User: The target is a bacterial CheY-like response regulator receiver domain. The site mixes exposed hydrophobic side chains with charged ones, mostly acidic. How can a minibinder cover the greasy parts without burying charges unpaired?

Target: MIKTIFSQNECNTRLQDILPKRKNGMKREILVVDDEETIRYLFLNLFSESLYDVHTAGNAPEALQILKNNAIQVIFLDLKLFGMNGIALCRQIRQTTPLAIIHAITGWAALFDIEECRGAGFDDYFVKPLDMDLIALTVQESFKKLDRWKRH

Starting binder: MTEKERRIAKLEYRLDALEDMLEQQQARARRMASSPAFAEKMAPDGPLAQQFRDQINELQARIEETKEELRQARAA

Co-folded model of the target and the binder:
């Protein structure tokens, strides 16, 4: 019944178990920019108790302030932000963090701007609704990629 | 003069972007289908498999639409 439904959440725990966990050591910082509070909570919840630090922003000014104050290289960015187009925000981020890995989050309607998204410098795309097990794997792969770039 | 050429270039760029995204989603679907952690979700009638099929079908439809526009623009 309810336990059976939450067995999927227990399966999600198995993927969370592959996330690196450390009390000390190198911090791996993530930024999530989405005006949906539910999306921001999903990311915070997924990476709680992990070595990943999740910053969330509901709008572009918040996101830019966080990026100014933190060395963040993995970003999830919603293409439809109120007050500012997510594509425009991506272009601004690329001016200051050209090597960041920027994952687009999109609904199907935003796919009509695919050529503009590619020109703005997104690395890949995720269509809502998000699968949080896939997100966890993506973050792990993103930091492995960044670690390889730092080594040469 | 260059209006026709600009439209063709725009459509070619769009098509390339759509084909890249299709390849990316197909590769991701195959990777998830072979992962034990996603076995139930990626079963043939599973919810993640259905989501990937819907995404791929939509991309394929947009690719075909873009190819038709490109054919018409080249013939004009």
């Amino acid at each position: 019944m309810i336990k059976t439904i939450f067995s999927q959440n227990e399966c999600n725990t198995r993927l969370q178990d592959i996330l690196p966990k450390r009390k000390n050591g190198m911090k791996r910082e993530i930024l999530v920019v989405d005006d949906e509070e539910t999306i921001r909570y999903l990311f915070l919840n997924l990476f709680s108790e992990s070595l990943y630090d999740v910053h969330t922003a509901g709008n572009a000014p918040e996101a830019l302030q966080i990026l100014k104050n933190n060395a963040i290289q993995v970003i999830f960015l919603d293409l439809k932000l109120f007050g500012m187009n997510g594509i425009a925000l991506c272009r601004q981020i690329r001016q200051t963090t050209p090597l960041a890995i920027i994952h687009a989050i999109t609904g199907w309607a935003a796919l009509f701007d695919i050529e503009e998204c590619r020109g703005a410098g997104f690395d890949d795309y995720f269509v809502k609704p998000l699968d949080m097990d896939l997100i966890a794997l993506t973050v792990q792969e993103s930091f492995k990629k960044l670690d390889r770039w730092k080594r040469h | 003069m260059t209006e026709k050429e600009r439209r063709i270039a725009k459509l070619e760029y769009r098509l390339d972007a759509l084909e890249d995204m299709l390849e990316q989603q197909q590769a991701r679907a195959r990777r998830m289908a072979s992962s034990p952690a996603f076995a139930e979700k990626m079963a043939p009638d599973g919810p993640l498999a259905q989501q990937f099929r819907d995404q791929i079908n939509e991309l394929q439809a947009r690719i075909e639409e873009t190819k038709e526009e490109l054919r018409q623009a080249r013939a004009a």

Expert: It has to match the surface patch by patch. Every structure and effect described here is a computed prediction, not a measurement.

The binder's first helix runs past target Ile114, Glu115, Arg118 and Asp124. A loop meets target Asp131, Asp133 and Leu134, and the second helix returns over target Trp108 and Phe112. The binder has 76 residues, so any higher number belongs to the target. The starting design is the current lead.

User: Is Q24Y/F38Y/E40L/E58W harmful or helpful?

Expert: Very harmful, according to the prediction. In the current lead, binder Gln24 rests on target Asp124, Phe38 on Asp133 and Leu134, and Glu58 on Trp108, while Glu40 has no steady partner. The bulkier replacements may crowd the interface, but the variant cannot be placed reliably, and no single edit can be blamed.

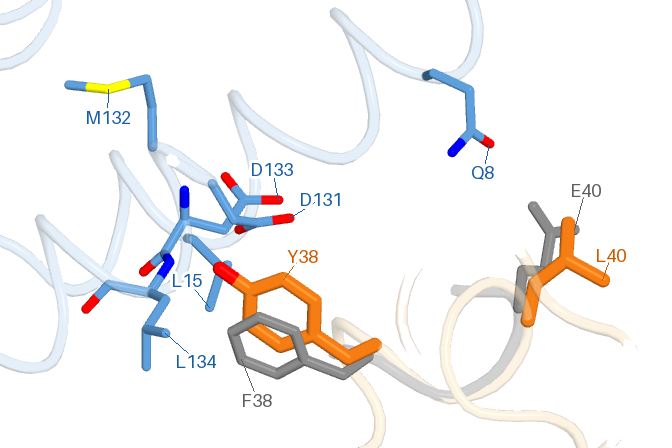
F38Y and E40L laid onto the earlier pose, with old side chains gray, new ones orange, and target residues including Asp131, Asp133 and Leu134 blue. Here and below, any dashes link polar atoms that lie close in one sampled model; the text goes by what most predictions agree on, which may be fewer bonds.

User: I'm thinking about L48V for the binder. Worth it?

Expert: Probably not; binding is predicted to fall sharply. Leu48, on the second helix, lies against target Asp131. Valine is shorter and less suited to a helix, which might disturb this region. With no dependable pose for the variant, the contacts do not explain so large a loss.

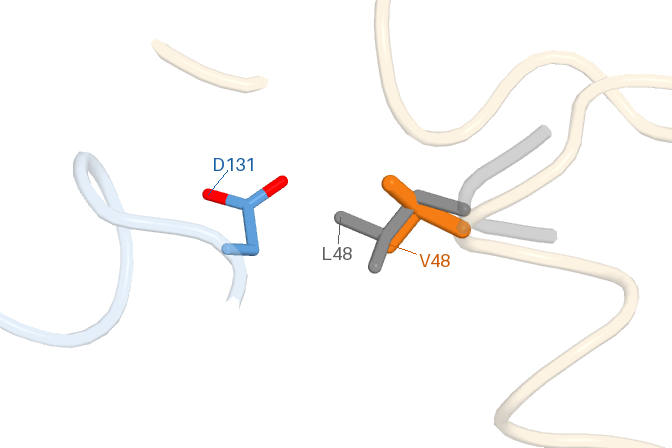
L48V beside target Asp131.

User: Identify the impact of Q25M/M32V on predicted binding strength.

Expert: Predicted binding strength increases, and this becomes the current lead. On the first helix, Gln25 grazes target Tyr125, whereas Met25 grazes Val127. Val32 keeps only a trace of Met32's contact with target Leu134. Elsewhere, binder Met21 loses Ile114, and Gln51 and Arg62 lose backbone hydrogen bonds, so the contacts leave the gain unexplained.

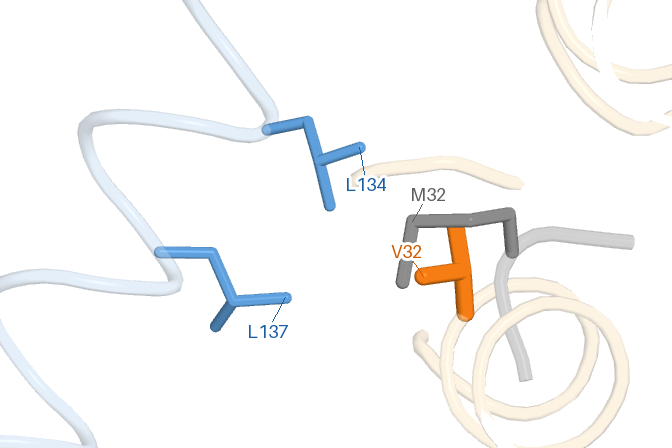
M32V with target Leu134 and Leu137.

User: Should L18F be considered a downgrade from the current lead?

Expert: No, it is a predicted upgrade, and it is carried forward. Leu18, on the first helix, touches target Ile114, while Phe18 reaches both Ile114 and Leu111. The larger ring probably covers more of this hydrophobic patch.

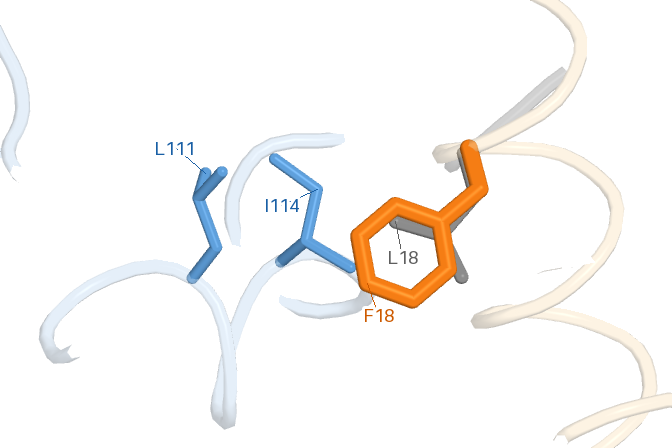
L18F with target Leu111 and Ile114, the old binder laid onto the new pose.

User: Is A17T/F18V/M21E/Q51K predicted to bind less well than the current lead?

Expert: Yes, far weaker binding is predicted. Binder Ala17, Phe18 and Met21 together cover target Leu111, Ile114 and Tyr125, and Gln51 hydrogen-bonds to the backbone of Pro129. The variant has no trustworthy pose. Replacing the ring with a small side chain and putting a carboxylate against a greasy patch are plausible costs, though neither is isolated.

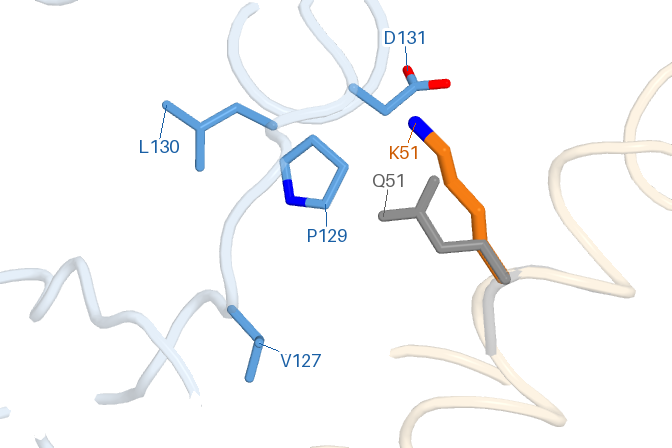
Q51K laid onto the earlier pose, with target Val127, Pro129, Leu130 and Asp131.

User: Where does Q24N/R28F land relative to the current lead?

Expert: Far below it in predicted binding. Binder Gln24 hydrogen-bonds to the backbone of target Asp123. Arg28, a helical turn away, forms a salt bridge with Asp124, bonds to the Tyr125 backbone and leans on Phe126 and Leu134. The variant's placement is uncertain, but phenylalanine cannot supply those polar links, and asparagine may be too short.

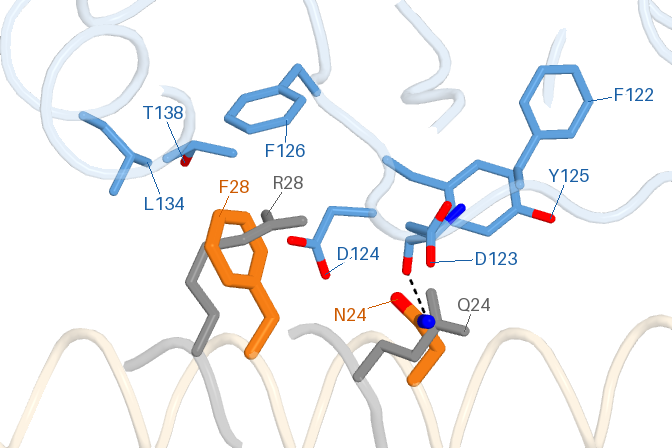
R28F and Q24N with target residues including Asp123, Asp124, Tyr125 and Phe126.

User: Is R28K/R31H/S35L/E58F harmful or helpful?

Expert: Helpful, the prediction suggests, and all four edits enter the current lead. Lys28 keeps arginine's polar links and its contact with target Phe126, though not Leu134. His31 hydrogen-bonds to target Glu141, which Arg31 only brushes. In the loop, Leu35 reaches target Leu137, where serine has no steady contact.

Phe58 extends glutamate's contact with target Trp108 to Leu111 and Phe112, a cluster that should suit a ring better than a charge. Elsewhere, binder Asp20 gains a salt bridge to Arg118, Lys10 loses its bridge to Glu115, and Met21 regains Ile114. Added hydrophobic coverage may explain the improvement, but the credit belongs to the group.

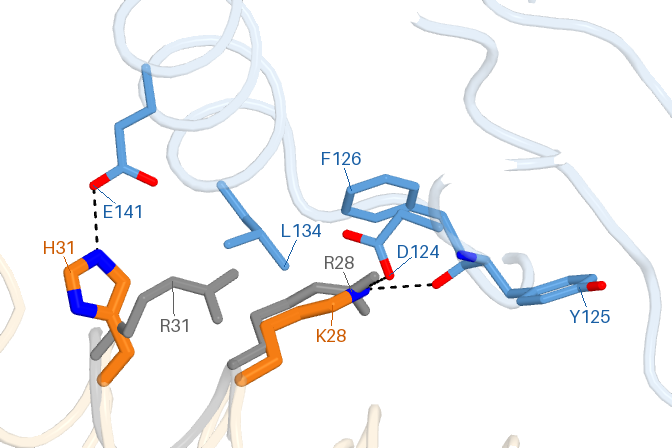
R28K and R31H with target Asp124, Tyr125, Phe126, Leu134 and Glu141.

User: I'm considering M21A/Q55F. Worth it?

Expert: Not for binding; little change is expected, so the current lead stays. Ala21 gives up methionine's packing against target Leu111, Ile114 and Tyr125, only skimming Ile114. From the second helix, Phe55 keeps glutamine's contacts with Trp108 and Val127 and adds Leu111 and Tyr125. One helix may be filling the space that the other vacates.

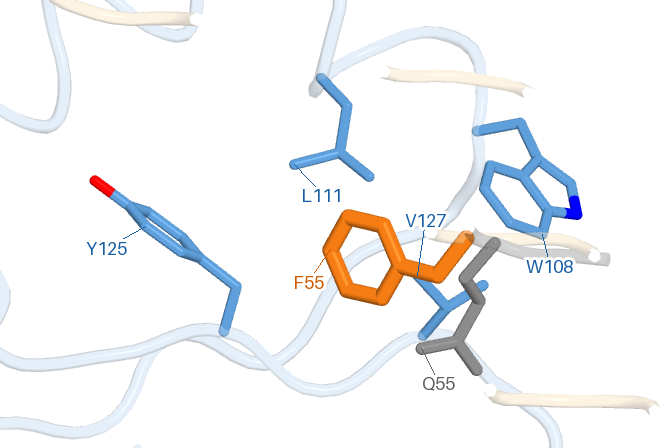
Q55F with target Trp108, Leu111, Tyr125 and Val127.

User: What is the expected impact of D16N/H31N on binding strength?

Expert: Predicted binding strength decreases. On the first helix, neutral Asn16 loses aspartate's salt bridge to target Arg118. Asn31 still hydrogen-bonds to target Glu141 but lacks the packing of the histidine ring. Either loss could matter.

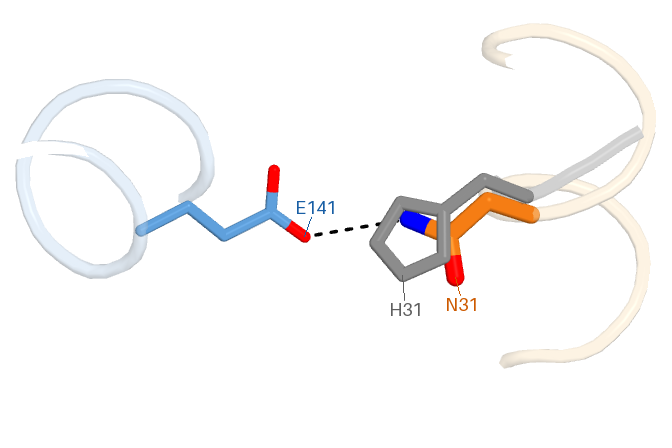
H31N beside target Glu141.

User: Should Y13W/A17Y/F18K/F52W count as a downgrade?

Expert: Yes, a large predicted downgrade. Trp13 loses tyrosine's hold on target Glu115 and Arg118, and Lys18 leaves Ile114. Tyr17 adds hydrogen bonds to the target backbone and Trp52 settles against Leu134, but the pose shifts, and binder Gln24 and Lys28 lose their backbone bonds. The new contacts seem not to repay the loss of the old fit.

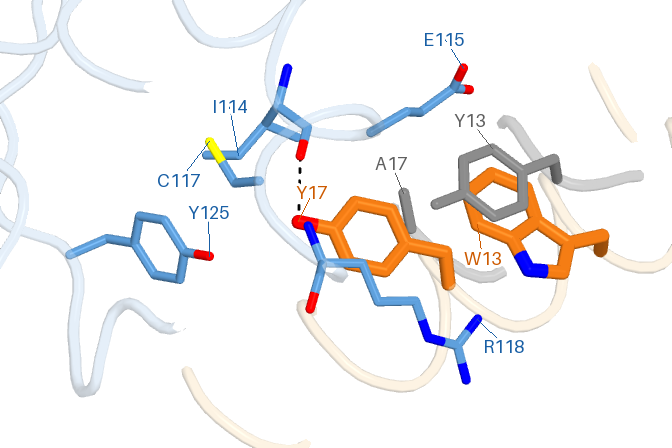
A17Y and Y13W with target residues including Ile114, Glu115 and Arg118.

User: Is F18L/K28Q expected to bind less well than the current lead?

Expert: Yes, much weaker binding is expected. Leu18 still touches target Ile114, as Phe18 does in the current lead. Gln28 loses the salt bridge to Asp124 and the bond to the Tyr125 backbone. That looks costly, although undoing the favorable L18F edit may contribute too.

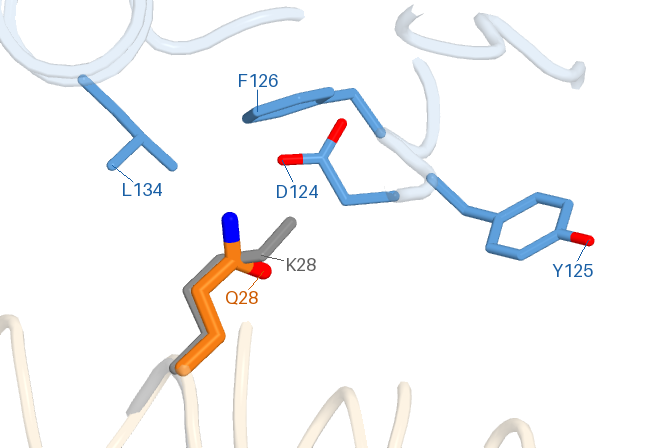
K28Q with target Asp124, Tyr125, Phe126 and Leu134.

User: Where does D20R/Q24N/L48K/R62F land?

Expert: Far below the current lead, as modelled. Arg20 loses aspartate's salt bridge to target Arg118 and may be repelled by it. Asn24 bonds to Asp124 instead of the Asp123 backbone. Lys48 gains salt bridges to target Asp131 and Asp133, and Phe62 adds Trp108 to the existing Phe112 contact. The whole pose also moves, which makes the cause hard to assign.

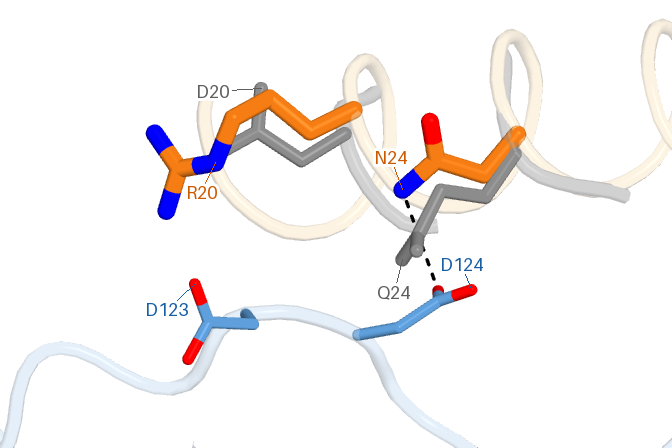
Q24N and D20R with target Asp123 and Asp124, the old binder laid onto the new pose.

User: Is R14K harmful or helpful?

Expert: Neither, apparently; predicted binding is about the same, and Arg14 stays. On the first helix, Lys14 still lies against target Glu115 but lacks arginine's salt bridge, which suggests that this particular bridge is dispensable.

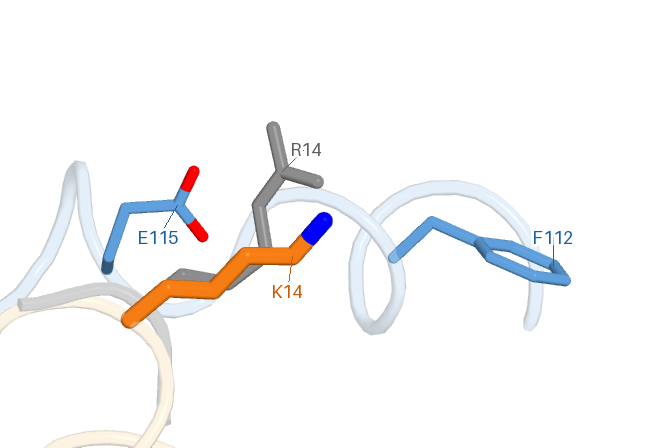
R14K with target Phe112 and Glu115.

User: How about Y13E/K28R? Worth it?

Expert: Not for binding; no real change is predicted, and neither edit is kept. Glu13 loses tyrosine's packing against target Glu115 and Arg118 and its bond to the Arg118 backbone. Arg28 preserves lysine's contacts and adds Leu134. Both edits may be tolerated, or a loss and a gain may cancel.

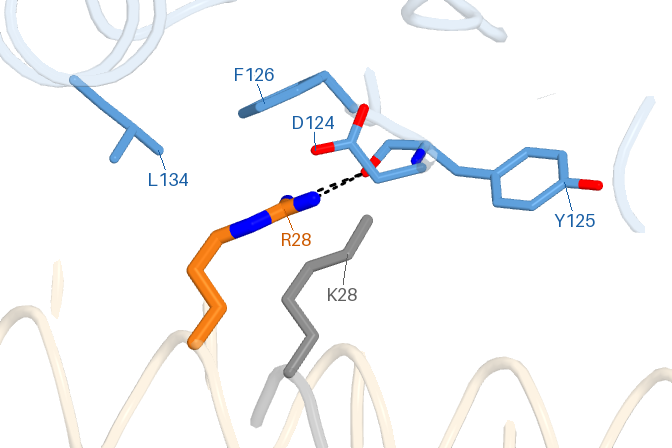
K28R with target Asp124, Tyr125, Phe126 and Leu134.

User: Identify the impact of A17I on predicted binding strength.

Expert: Computed binding strength decreases. Ala17 nestles against target Ile114, Glu115 and Arg118. Ile17 loses Ile114, while binder Tyr13 loses its packing and Met21 loses Leu111, although Met25 gains Tyr125. A branched side chain probably fits this tight spot poorly and disturbs its neighbors.

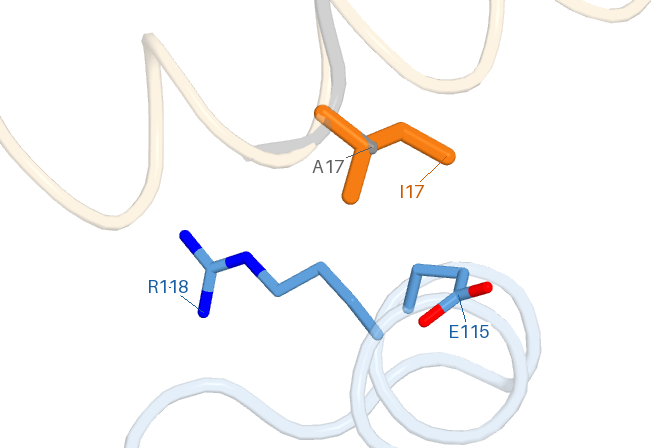
A17I with target Glu115 and Arg118, the old binder laid onto the new pose.

User: Should R14M be considered a downgrade?

Expert: Yes, a downgrade is predicted. Met14 keeps the contact with target Glu115 and loses the salt bridge. Lysine does the same without penalty, so the bridge alone cannot explain this. A positive charge near Glu115 may be what counts, even without close pairing.

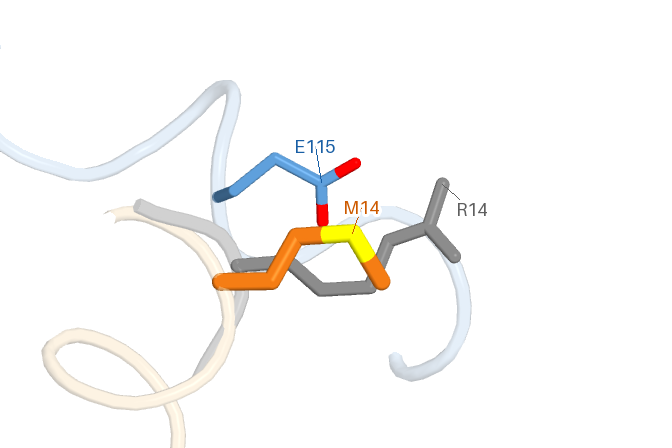
R14M beside target Glu115.

User: Would K28L be expected to bind less well than the current lead?

Expert: Yes, far weaker binding is predicted. Leu28 touches target Leu134 but gives up Asp124, Phe126 and the Tyr125 backbone, and binder Gln24 loses its bond to Asp123. This single edit supports the inference that position 28 needs a long, positive hydrogen-bond donor, consistent with the arginine, glutamine and phenylalanine variants.

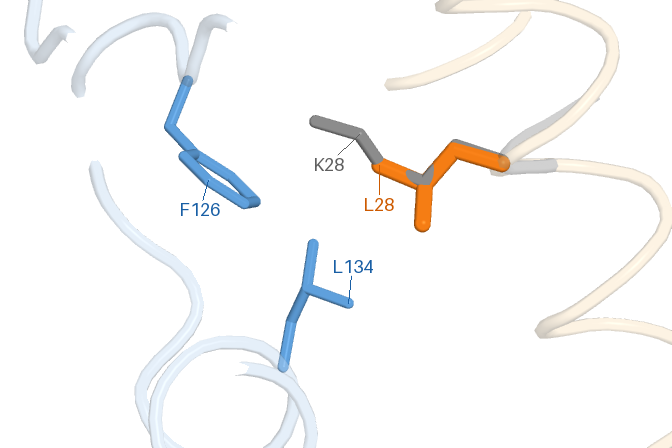
K28L with target Phe126 and Leu134, the old binder laid onto the new pose.

User: Which design is best overall?

Expert: The one carrying L18F/Q25M/R28K/R31H/M32V/S35L/E58F. Its interface is confidently modelled, and it is predicted to bind far better than the start.

Final binder: MTEKERRIAKLEYRLDAFEDMLEQMQAKARHVASLPAFAEKMAPDGPLAQQFRDQINFLQARIEETKEELRQARAA

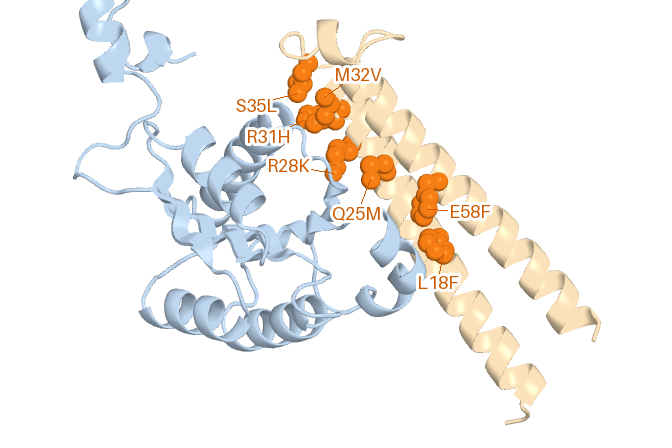
The whole final complex, with the target pale blue, the binder pale orange, and side chains that differ from the start as orange spheres.

User: What does this target want from a binder?

Expert: The predictions favor hydrophobic coverage bordered by matched charges. The clearest preference is for lysine or arginine at binder position 28, engaging target Asp124 and the Tyr125 backbone. Single edits also favor a positive residue at 14 near target Glu115, alanine over isoleucine at 17, phenylalanine over leucine at 18 against target Ile114, and leucine over valine at 48.

Combined edits give less certain support to binder Phe58 on target Trp108, Leu111 and Phe112, Leu35 on Leu137, and a large hydrophobic side chain at 21 or 55 over Leu111 and Tyr125. The same caution applies to binder Asp16 and Asp20 facing Arg118, Gln24 at the Asp123 backbone, and His31 at Glu141.

The predictions argue against removing the positive charge at 14 or 28 and against adding bulk at 17. More tentatively, they disfavor charges at the hydrophobic positions 18 and 21, and extra contacts that come at the price of shifting the pose.